Mutating a nanobody against a DUF3283 family protein

The target, a DUF3283 family protein from Motilimonas, or possibly one domain of it: MKQSYNLALLPSDEKQGIEVDKQAAYDVWKVQTGEQPEFYLEQQKAKFNSEQALAIYVQGIEKYKKMPA

The starting nanobody: QVQLQESGGGLVAAGGSLRLSCAASGNISNFAAVGWYRQAPGKERELVASIISGFVRVYADSVKGRFTISRDNAKNTVYLAMASLKPEDTAVYYCAAGRWAFDDDEGDPDVEYIYWGQGTQVTVSS

Predicted structure:
């Protein structure tokens, strides 16, 4: 049974943080499926120009590596 | 595999309060979202509250200001504090955990809730 939630209705600042977390999950998935090499994650970190966004991304990488693909 | 078990439901008078708990067998901090849905007789299951990405809390408009979602990562437990309860809140409440959807980014929704508890009945008498 699947239920879905539409993130587009969230306030912009909350949506931005969620999008960074989602990007972390997606990048981990690409590494785990072999689409990208492990060093891809370090390369992706360079795209974040705020400490807040980078922190969300790094925390996301750590937590999503622990989930089964 | 994740197993979710709700508790804390029951019968309460209008204006009263209840706290629901959801114990998880897996690490809930590793999911895209964890939260609560409810289903009243004859109605579709609806989102009540959720914690997304571990730091954004969302609520249905009908419960804003009355319900509070929280979690205790050390206990691997999610809570729903319900205050100022109304007969319209009568439903089976389900704990749910979701993953990010990666197979199609167009036309979000972005979170798919795929793990569900068995539900706990909340009945609010007038």
């Amino acid at each position: 049974m699947k239920q879905s939630y539409n993130l587009a209705l969230l306030p912009s600042d909350e949506k931005q943080g969620i999008e960074v977390d989602k990007q972390a999950a997606y990048d981990v998935w690409k590494v785990q499926t072999g689409e990208q090499p492990e060093f891809y994650l370090e390369q992706q970190k360079a795209k974040f120009n705020s400490e807040q966004a980078l922190a969300i991304y790094v925390q996301g990488i750590e937590k999503y590596k622990k989930m089964p693909a | 595999q994740v197993q979710l078990q709700e508790s804390g439901g029951g019968l309460v008078a209008a204006g009263g309060s209840l706290r629901l708990s959801c114990a998880a067998s897996g690490n809930i901090s590793n999911f895209a979202a964890v939260g609560w849905y409810r289903q009243a007789p004859g109605k579709e299951r609806e989102l009540v509250a959720s914690i997304i990405s571990g730091f954004v809390r969302v609520y249905a408009d009908s419960v804003k200001g009355r319900f509070t979602i929280s979690r205790d990562n050390a206990k691997n437990t999610v809570y729903l504090a319900m205050a100022s309860l109304k007969p319209e809140d009568t439903a089976v409440y389900y704990c749910a955990a979701g993953r990010w959807a990666f197979d199609d980014d167009e036309g979000d929704p972005d979170v798919e809730y795929i793990y569900w508890g068995q539900g706990t009945q909340v009945t609010v008498s007038s």

The site comprises the target's N-terminal strand (M1 to Y5), a helical face running from E14 to W29, and a C-terminal patch around K63, Y64 and M67. The binder's CDR3 pairs with the strand and lies across the helical face, CDR2 sits near target I18 and D21, and CDR1 meets target M67. Numbering is sequential along each chain, not an antibody scheme.

All structures and binding effects here are predicted, and none is an experimental finding. Each mutant is compared with the parent, the best design up to that point.

1. Binder S29, in CDR1, grazes target K63. What does S29Y do? Predicted affinity is about the same, and the parent stays. The tyrosine rests against K63, but covering a flexible lysine probably adds little.

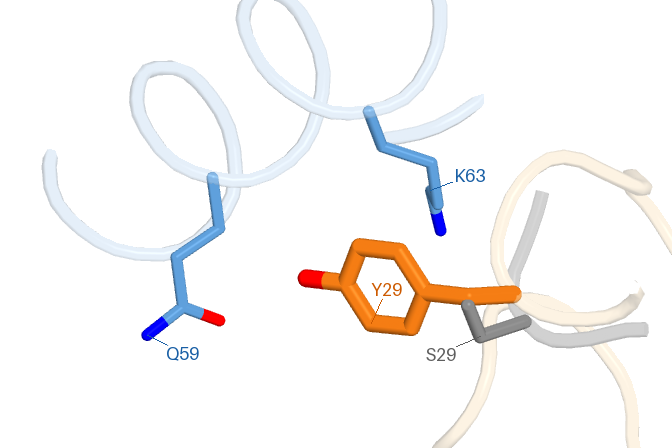
S29Y near target Q59 and K63, with the old side chain in gray, the new one in orange and target residues in blue. The close-ups each come from a single predicted structure, whose polar contacts are dashed; the text goes by what most predictions agree on, which may be fewer bonds.

2. Binder F31, also in CDR1, lies against target M67. How does F31W compare? Computed binding hardly moves, so the parent is kept. Tryptophan meets the same methionine, and its larger ring finds no additional partner.

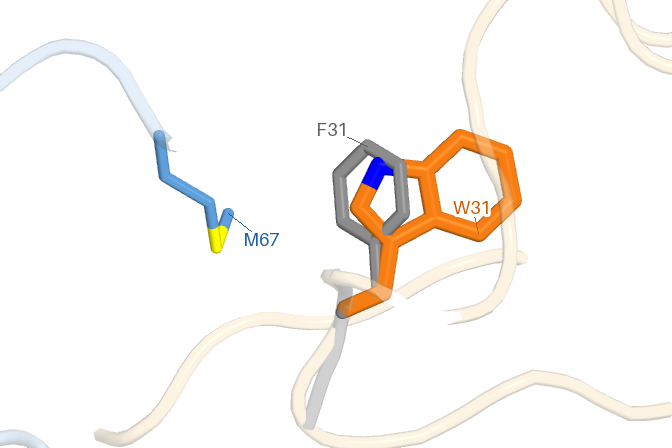
F31W beside target M67.

3. In CDR3, binder V111 hydrogen-bonds to target Y5, backbone to backbone. What follows from V111P? It is predicted to boost binding, and this mutant becomes the parent. Proline, which has no backbone NH, loses the pairing and only brushes target K2. Binder Y113 also loses its backbone bond to target Q3, while binder Y37 and W100 stop packing against target Q3 and L7, respectively. These contacts do not explain the gain.

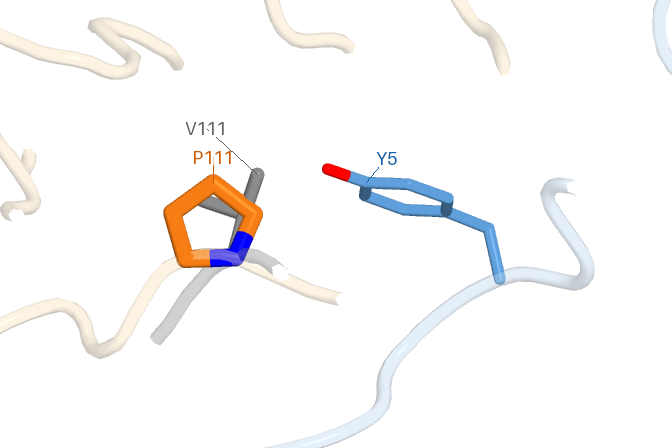
V111P beside target Y5.

4. In CDR2, binder I52 packs against target L7 and I18, and binder V56 against target L10, E14 and I18. Binder D110, in CDR3, skims the target's strand and L7. What happens with I52S/V56K/D110E? Predicted affinity is far lower, and the mutant is dropped. The binder cannot be placed reliably, so its contacts are unknown. Putting polar groups against a hydrophobic patch is a plausible cause, though no mutation is isolated.

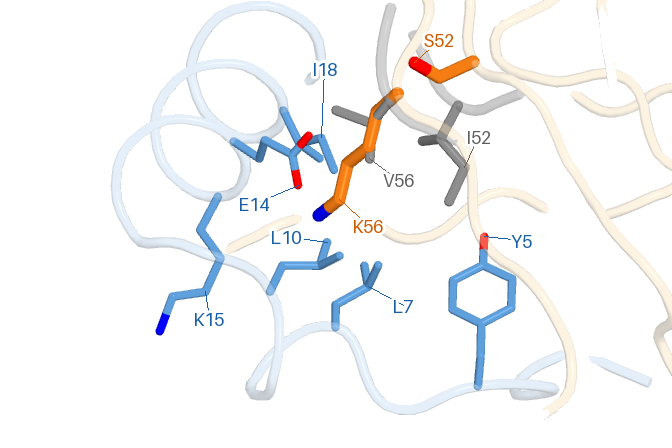
V56K and I52S, laid onto the parent's pose, near target L7, L10, E14 and I18.

5. Binder S29 lightly touches target K63, binder F31 covers target M67, and binder I52 contacts target L7 and I18. How does S29E/F31Q/I52A fare? It is expected to be a much weaker binder and is set aside. E29 forms a salt bridge with target K66, and binder D110 and Y113 gain hydrogen bonds to target Y5. However, Q31 only grazes target Y64, and A52 scarcely reaches target Y5 and I18. The lost hydrophobic packing probably outweighs the polar gains.

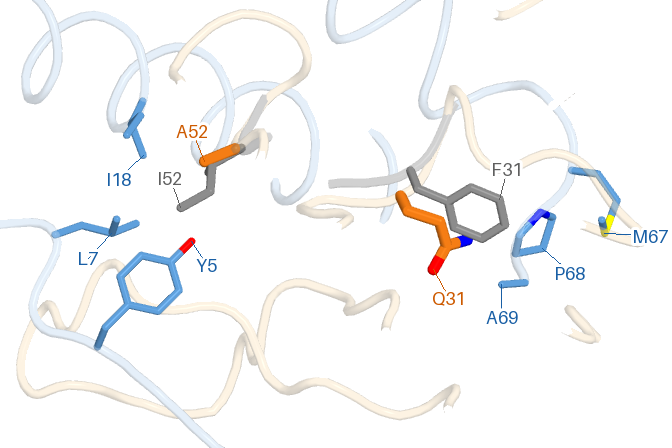
I52A and F31Q with target Y5, L7, I18 and M67.

6. Binder F31 rests on target M67, and binder F102, in CDR3, on target A25 and Y26. What is the effect of F31M/F102L? Predicted affinity is essentially unchanged, and the parent stands. M31 brushes target Y64 and M67, L102 packs against target A25, Y26 and W29, and binder D110 now meets target S4. Neither ring seems indispensable, although a loss and a gain could be cancelling.

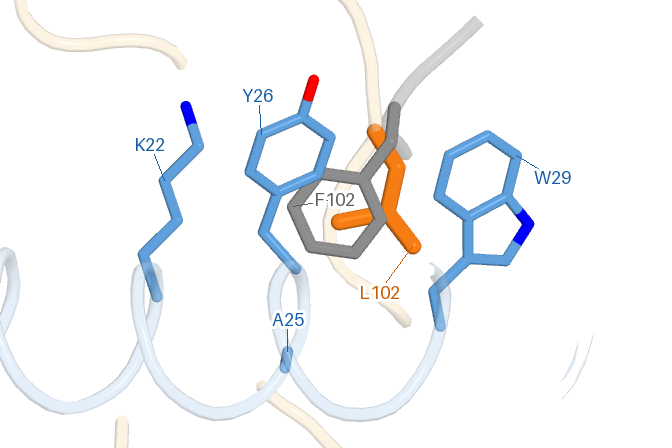
F102L among target K22, A25, Y26 and W29.

7. Binder F55, in CDR2, sits against target G17 and I56, while binder P109, in CDR3, just reaches target L7 and K22. What about F55Y/P109D? Computed binding goes down, so neither is kept. Y55 touches its surroundings only loosely, and D109 stays marginal. Binder N30 leaves target M67, and binder S53 loses its backbone hydrogen bond to target K63. The added hydroxyl may spoil the ring's close fit, but the aspartate could also be responsible.

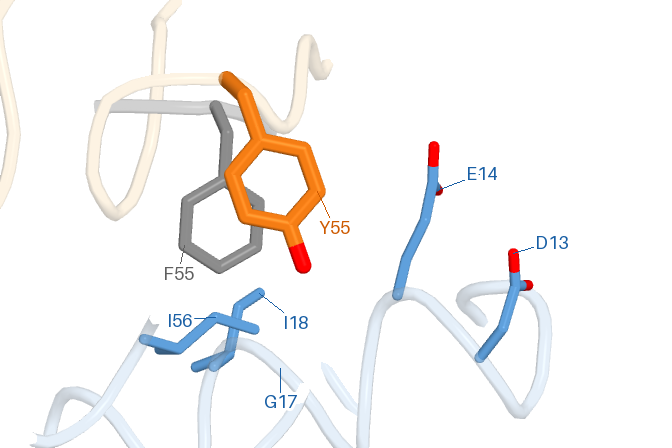
F55Y near target E14, G17, I18 and I56.

8. Binder W100, in CDR3, nestles among target I18, K22, A25 and Y64, hydrogen-bonding to target D21 and Y64. Binder V58, in CDR2, contacts target Y5, and binder D110 skims the strand. Where does V58I/W100Y/D110Y lead? It is expected to reduce affinity and is discarded. I58 keeps target Y5, Y110 meets target L7, and binder A32 gains target Y64. Y100, however, retains only target K22 and A25, without the hydrogen bonds. The smaller ring's poorer fit is the likeliest cause, though it is not tested alone.

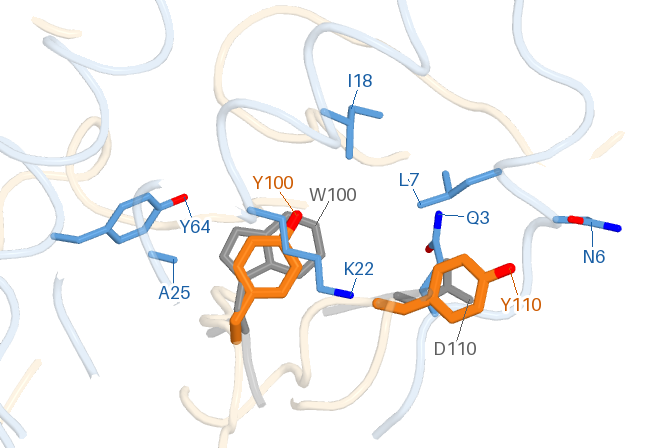
W100Y and D110Y with target L7, I18, K22, A25 and Y64.

9. Binder P109 makes slight contact with target L7 and K22, as does binder D110 with the target's strand and L7. What does P109I/D110E bring? Predicted affinity is higher, and both mutations pass into the new parent. I109 packs against target L7, K15, I18 and E19, and E110 against target L7. The isoleucine plausibly covers hydrophobic surface that proline left open, but the two contributions cannot be separated.

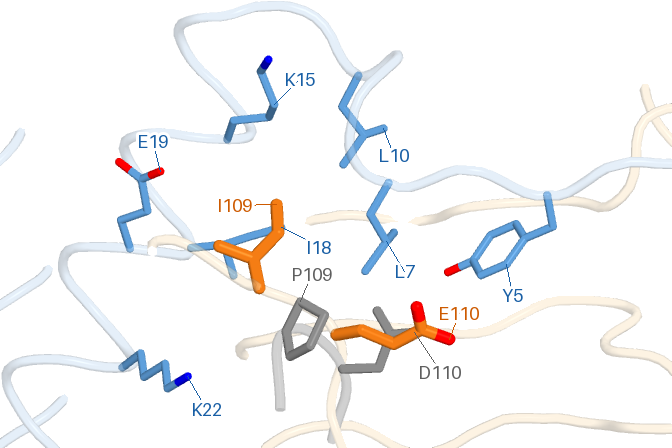
P109I and D110E near target L7, K15, I18 and E19.

10. Binder N27, in CDR1, has no lasting contact with the target. Does N27Q matter? Computed binding stays about level, and the parent remains. Glutamine finds no partner either, which probably explains the indifference.

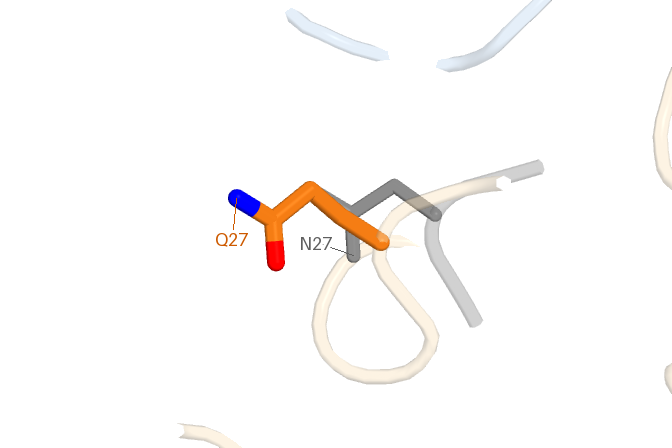
N27Q, with no target residue close enough to draw.

11. Binder S53, in CDR2, packs against and hydrogen-bonds to target D21, while its backbone bonds to target K63. Binder I109 lies among target L7, K15, I18 and E19. What comes of S53G/I109F? The pair is predicted to diminish binding and is not retained. The pose shifts: G53 keeps only the K63 bond, and F109 moves to target K22 and Y26, with a backbone bond to K22. Binder F102 loses target A25 and Y26, although the framework gains target M1. Either the missing hydroxyl or the bulky ring could be to blame.

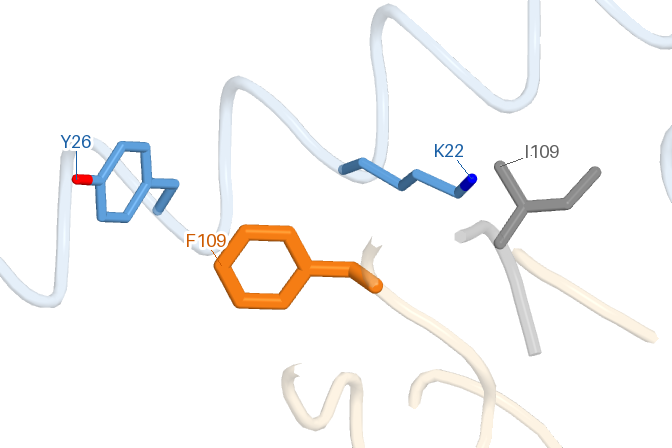
I109F near target K22 and Y26, with the parent binder laid onto the new pose.

12. Binder N30, in CDR1, touches target M67. In CDR2, binder V56 contacts target L10, E14 and I18, and binder Y59 grazes target Y5. How does N30Y/V56I/Y59F perform? Computed binding goes down sharply, so the parent is kept. Y30 spreads over target K63, K66 and M67, I56 holds target E14 and I18 but loses L10, and F59 still grazes target Y5. Such modest changes do not account for so large a drop.

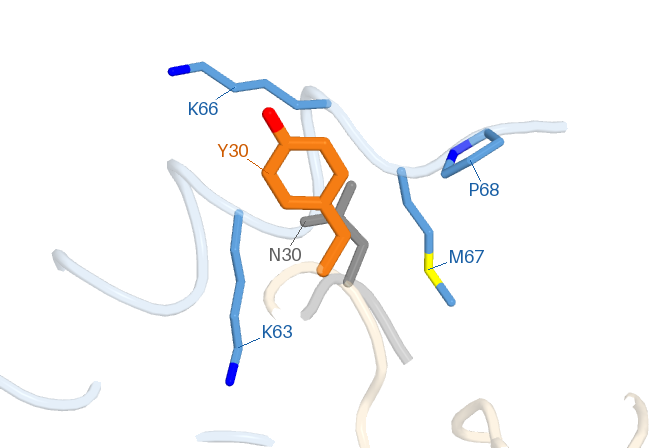
N30Y with target K63, K66, M67 and P68.

13. Binder S53 has hydrogen bonds to target D21 and, through its backbone, target K63. What does S53V do alone? Predicted affinity is lower, and serine stays. Valine packs against target I18 and D21 but makes neither bond. A carboxylate is probably better served by a hydroxyl than by a nonpolar neighbor, which also fits the result with S53G.

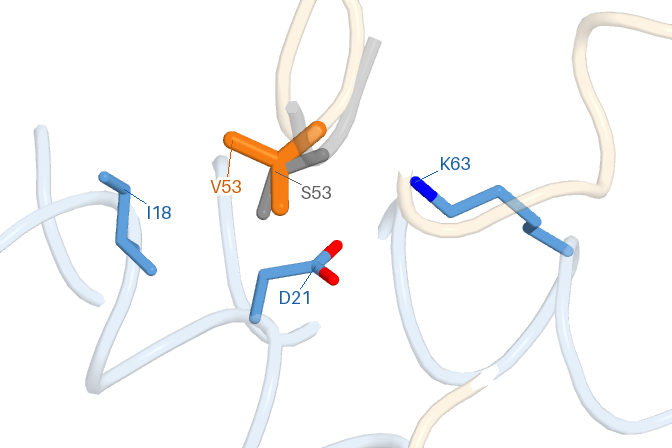
S53V between target I18, D21 and K63.

14. Binder R57, in CDR2, has no stable target contact. In CDR3, binder A101 brushes target K22 and binder P111 brushes target L7. What results from R57T/A101I/P111V? It is expected to enhance affinity, and all three carry forward. T57 stays clear of the target, while I101 packs against target K2 and makes a backbone hydrogen bond to target K22. V111 rests on target Y5 and pairs with the backbone of target Q3, rather than that of Y5 as it did originally. Framework residues Y37 and R45 gain target M1, and Y37 bonds to target Q3, though a few contacts elsewhere lapse. The shifted strand pairing may suit the altered loop, which would make the preference at 111 depend on its neighbors. No single mutation can be credited.

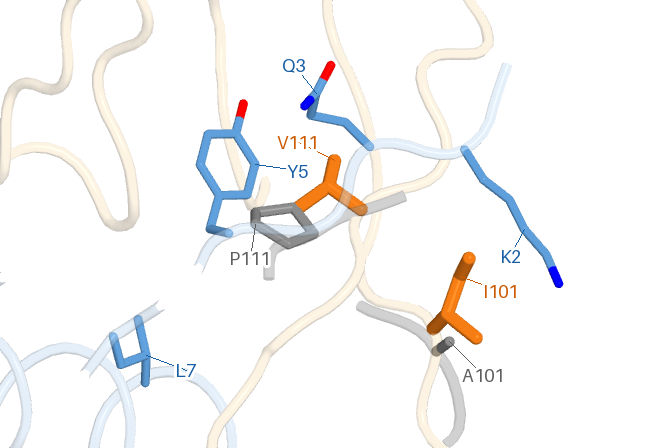
P111V and A101I with target K2, Q3, Y5 and L7.

15. Binder I52 now lies against target Y5 and I18. What is the outcome of I52D? It is predicted to diminish binding severely and is rejected. No trustworthy bound arrangement emerges. Burying a charge is probably costly here, and the large losses in mutants carrying serine or alanine suggest that this position also needs hydrophobic bulk.

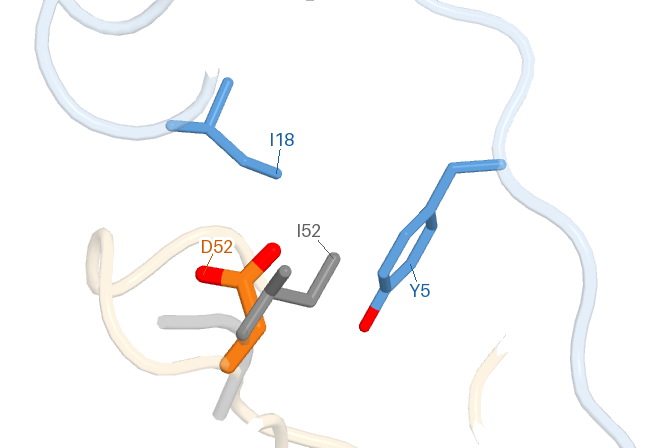
I52D beside target Y5 and I18.

16. Binder G54, in CDR2, just touches target K63. How does G54D turn out? The mutant is expected to be a weaker binder, so glycine remains. D54 forms a salt bridge with K63, but binder S53 loses its backbone bond to that lysine while gaining contact with target I18. The loop may rely on glycine's flexibility more than it benefits from the charge pair.

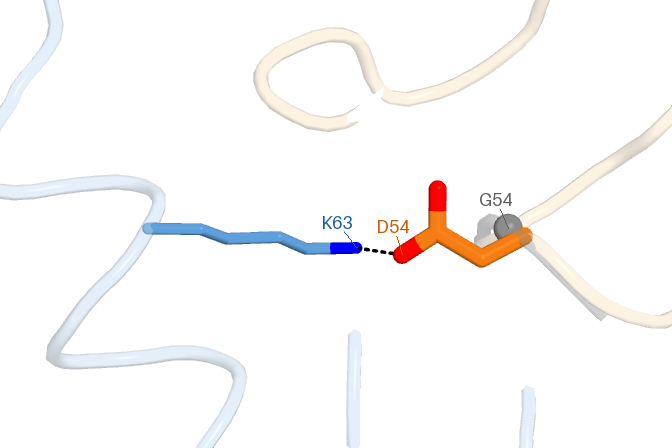
G54D beside target K63.

17. Binder F102 covers target A25, Y26 and W29. What changes with F102I? Computed binding goes down, and the parent is retained. Isoleucine holds only Y26. Leucine reached all three in mutant 6, on an earlier parent, so the trouble is probably isoleucine's branching close to the backbone rather than the missing ring.

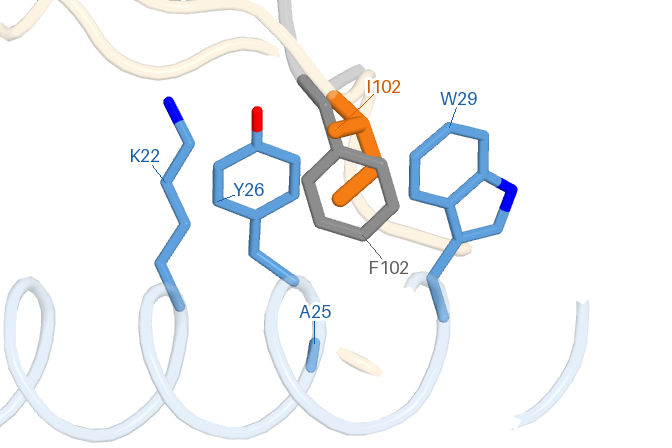
F102I among target K22, A25, Y26 and W29.

18. Binder G107, in CDR3, skims target Y5 and L7. What does G107D do? Predicted affinity is much the same, leaving the parent in place. The aspartate makes no persistent contact and probably faces solvent.

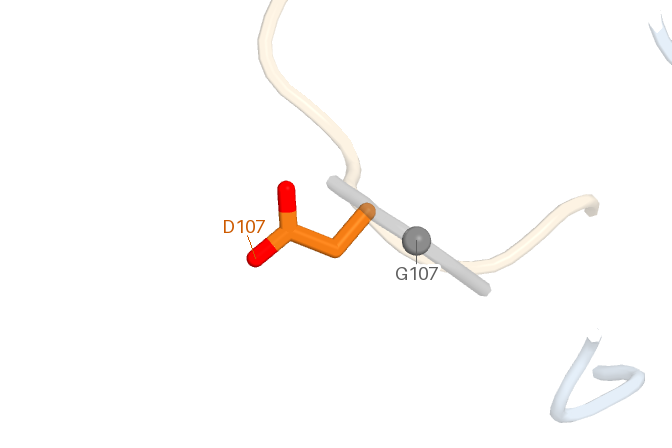
G107D, with no target residue near enough to show.

The best design is mutant 14, which differs from the start by R57T/A101I/P109I/D110E. Its interface is modelled with confidence, and it is expected to be a much stronger binder than the starting nanobody.

Its sequence: QVQLQESGGGLVAAGGSLRLSCAASGNISNFAAVGWYRQAPGKERELVASIISGFVTVYADSVKGRFTISRDNAKNTVYLAMASLKPEDTAVYYCAAGRWIFDDDEGDIEVEYIYWGQGTQVTVSS

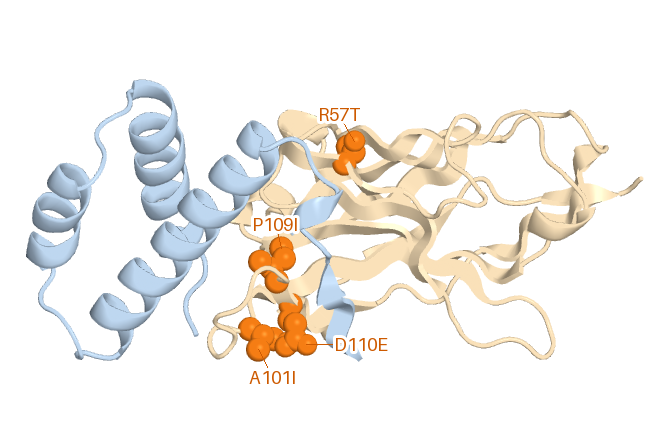
The final complex, with the target in pale blue, the binder in pale orange and side chains that differ from the start as orange spheres.

The predictions favor hydrophobic coverage of target Y5, L7, L10 and I18, supplied by binder I52, V56, V58 and I109, with the clearest evidence for I52. On the helical face, they favor tryptophan at binder 100, reaching target I18, K22, A25 and Y64, and phenylalanine, or perhaps leucine, at 102 across target A25, Y26 and W29. Binder 53 is best left as serine, hydrogen-bonded to target D21 and K63, followed by glycine at 54 and probably phenylalanine at 55.

In the final model, the backbones of binder I109, V111 and Y113 pair with target Y5, Q3 and M1, respectively, and binder I101 bonds to target K22. That arrangement comes from combined mutations, so its parts are not individually established. Binder 27, 29 and 107 tolerate the single changes tried, as does 31 with tryptophan.

The predictions argue against small or charged residues at binder 52, removing the hydroxyl at 53, isoleucine at 102, and salt bridges to target K63 or K66 that come at the expense of existing packing or hydrogen bonds.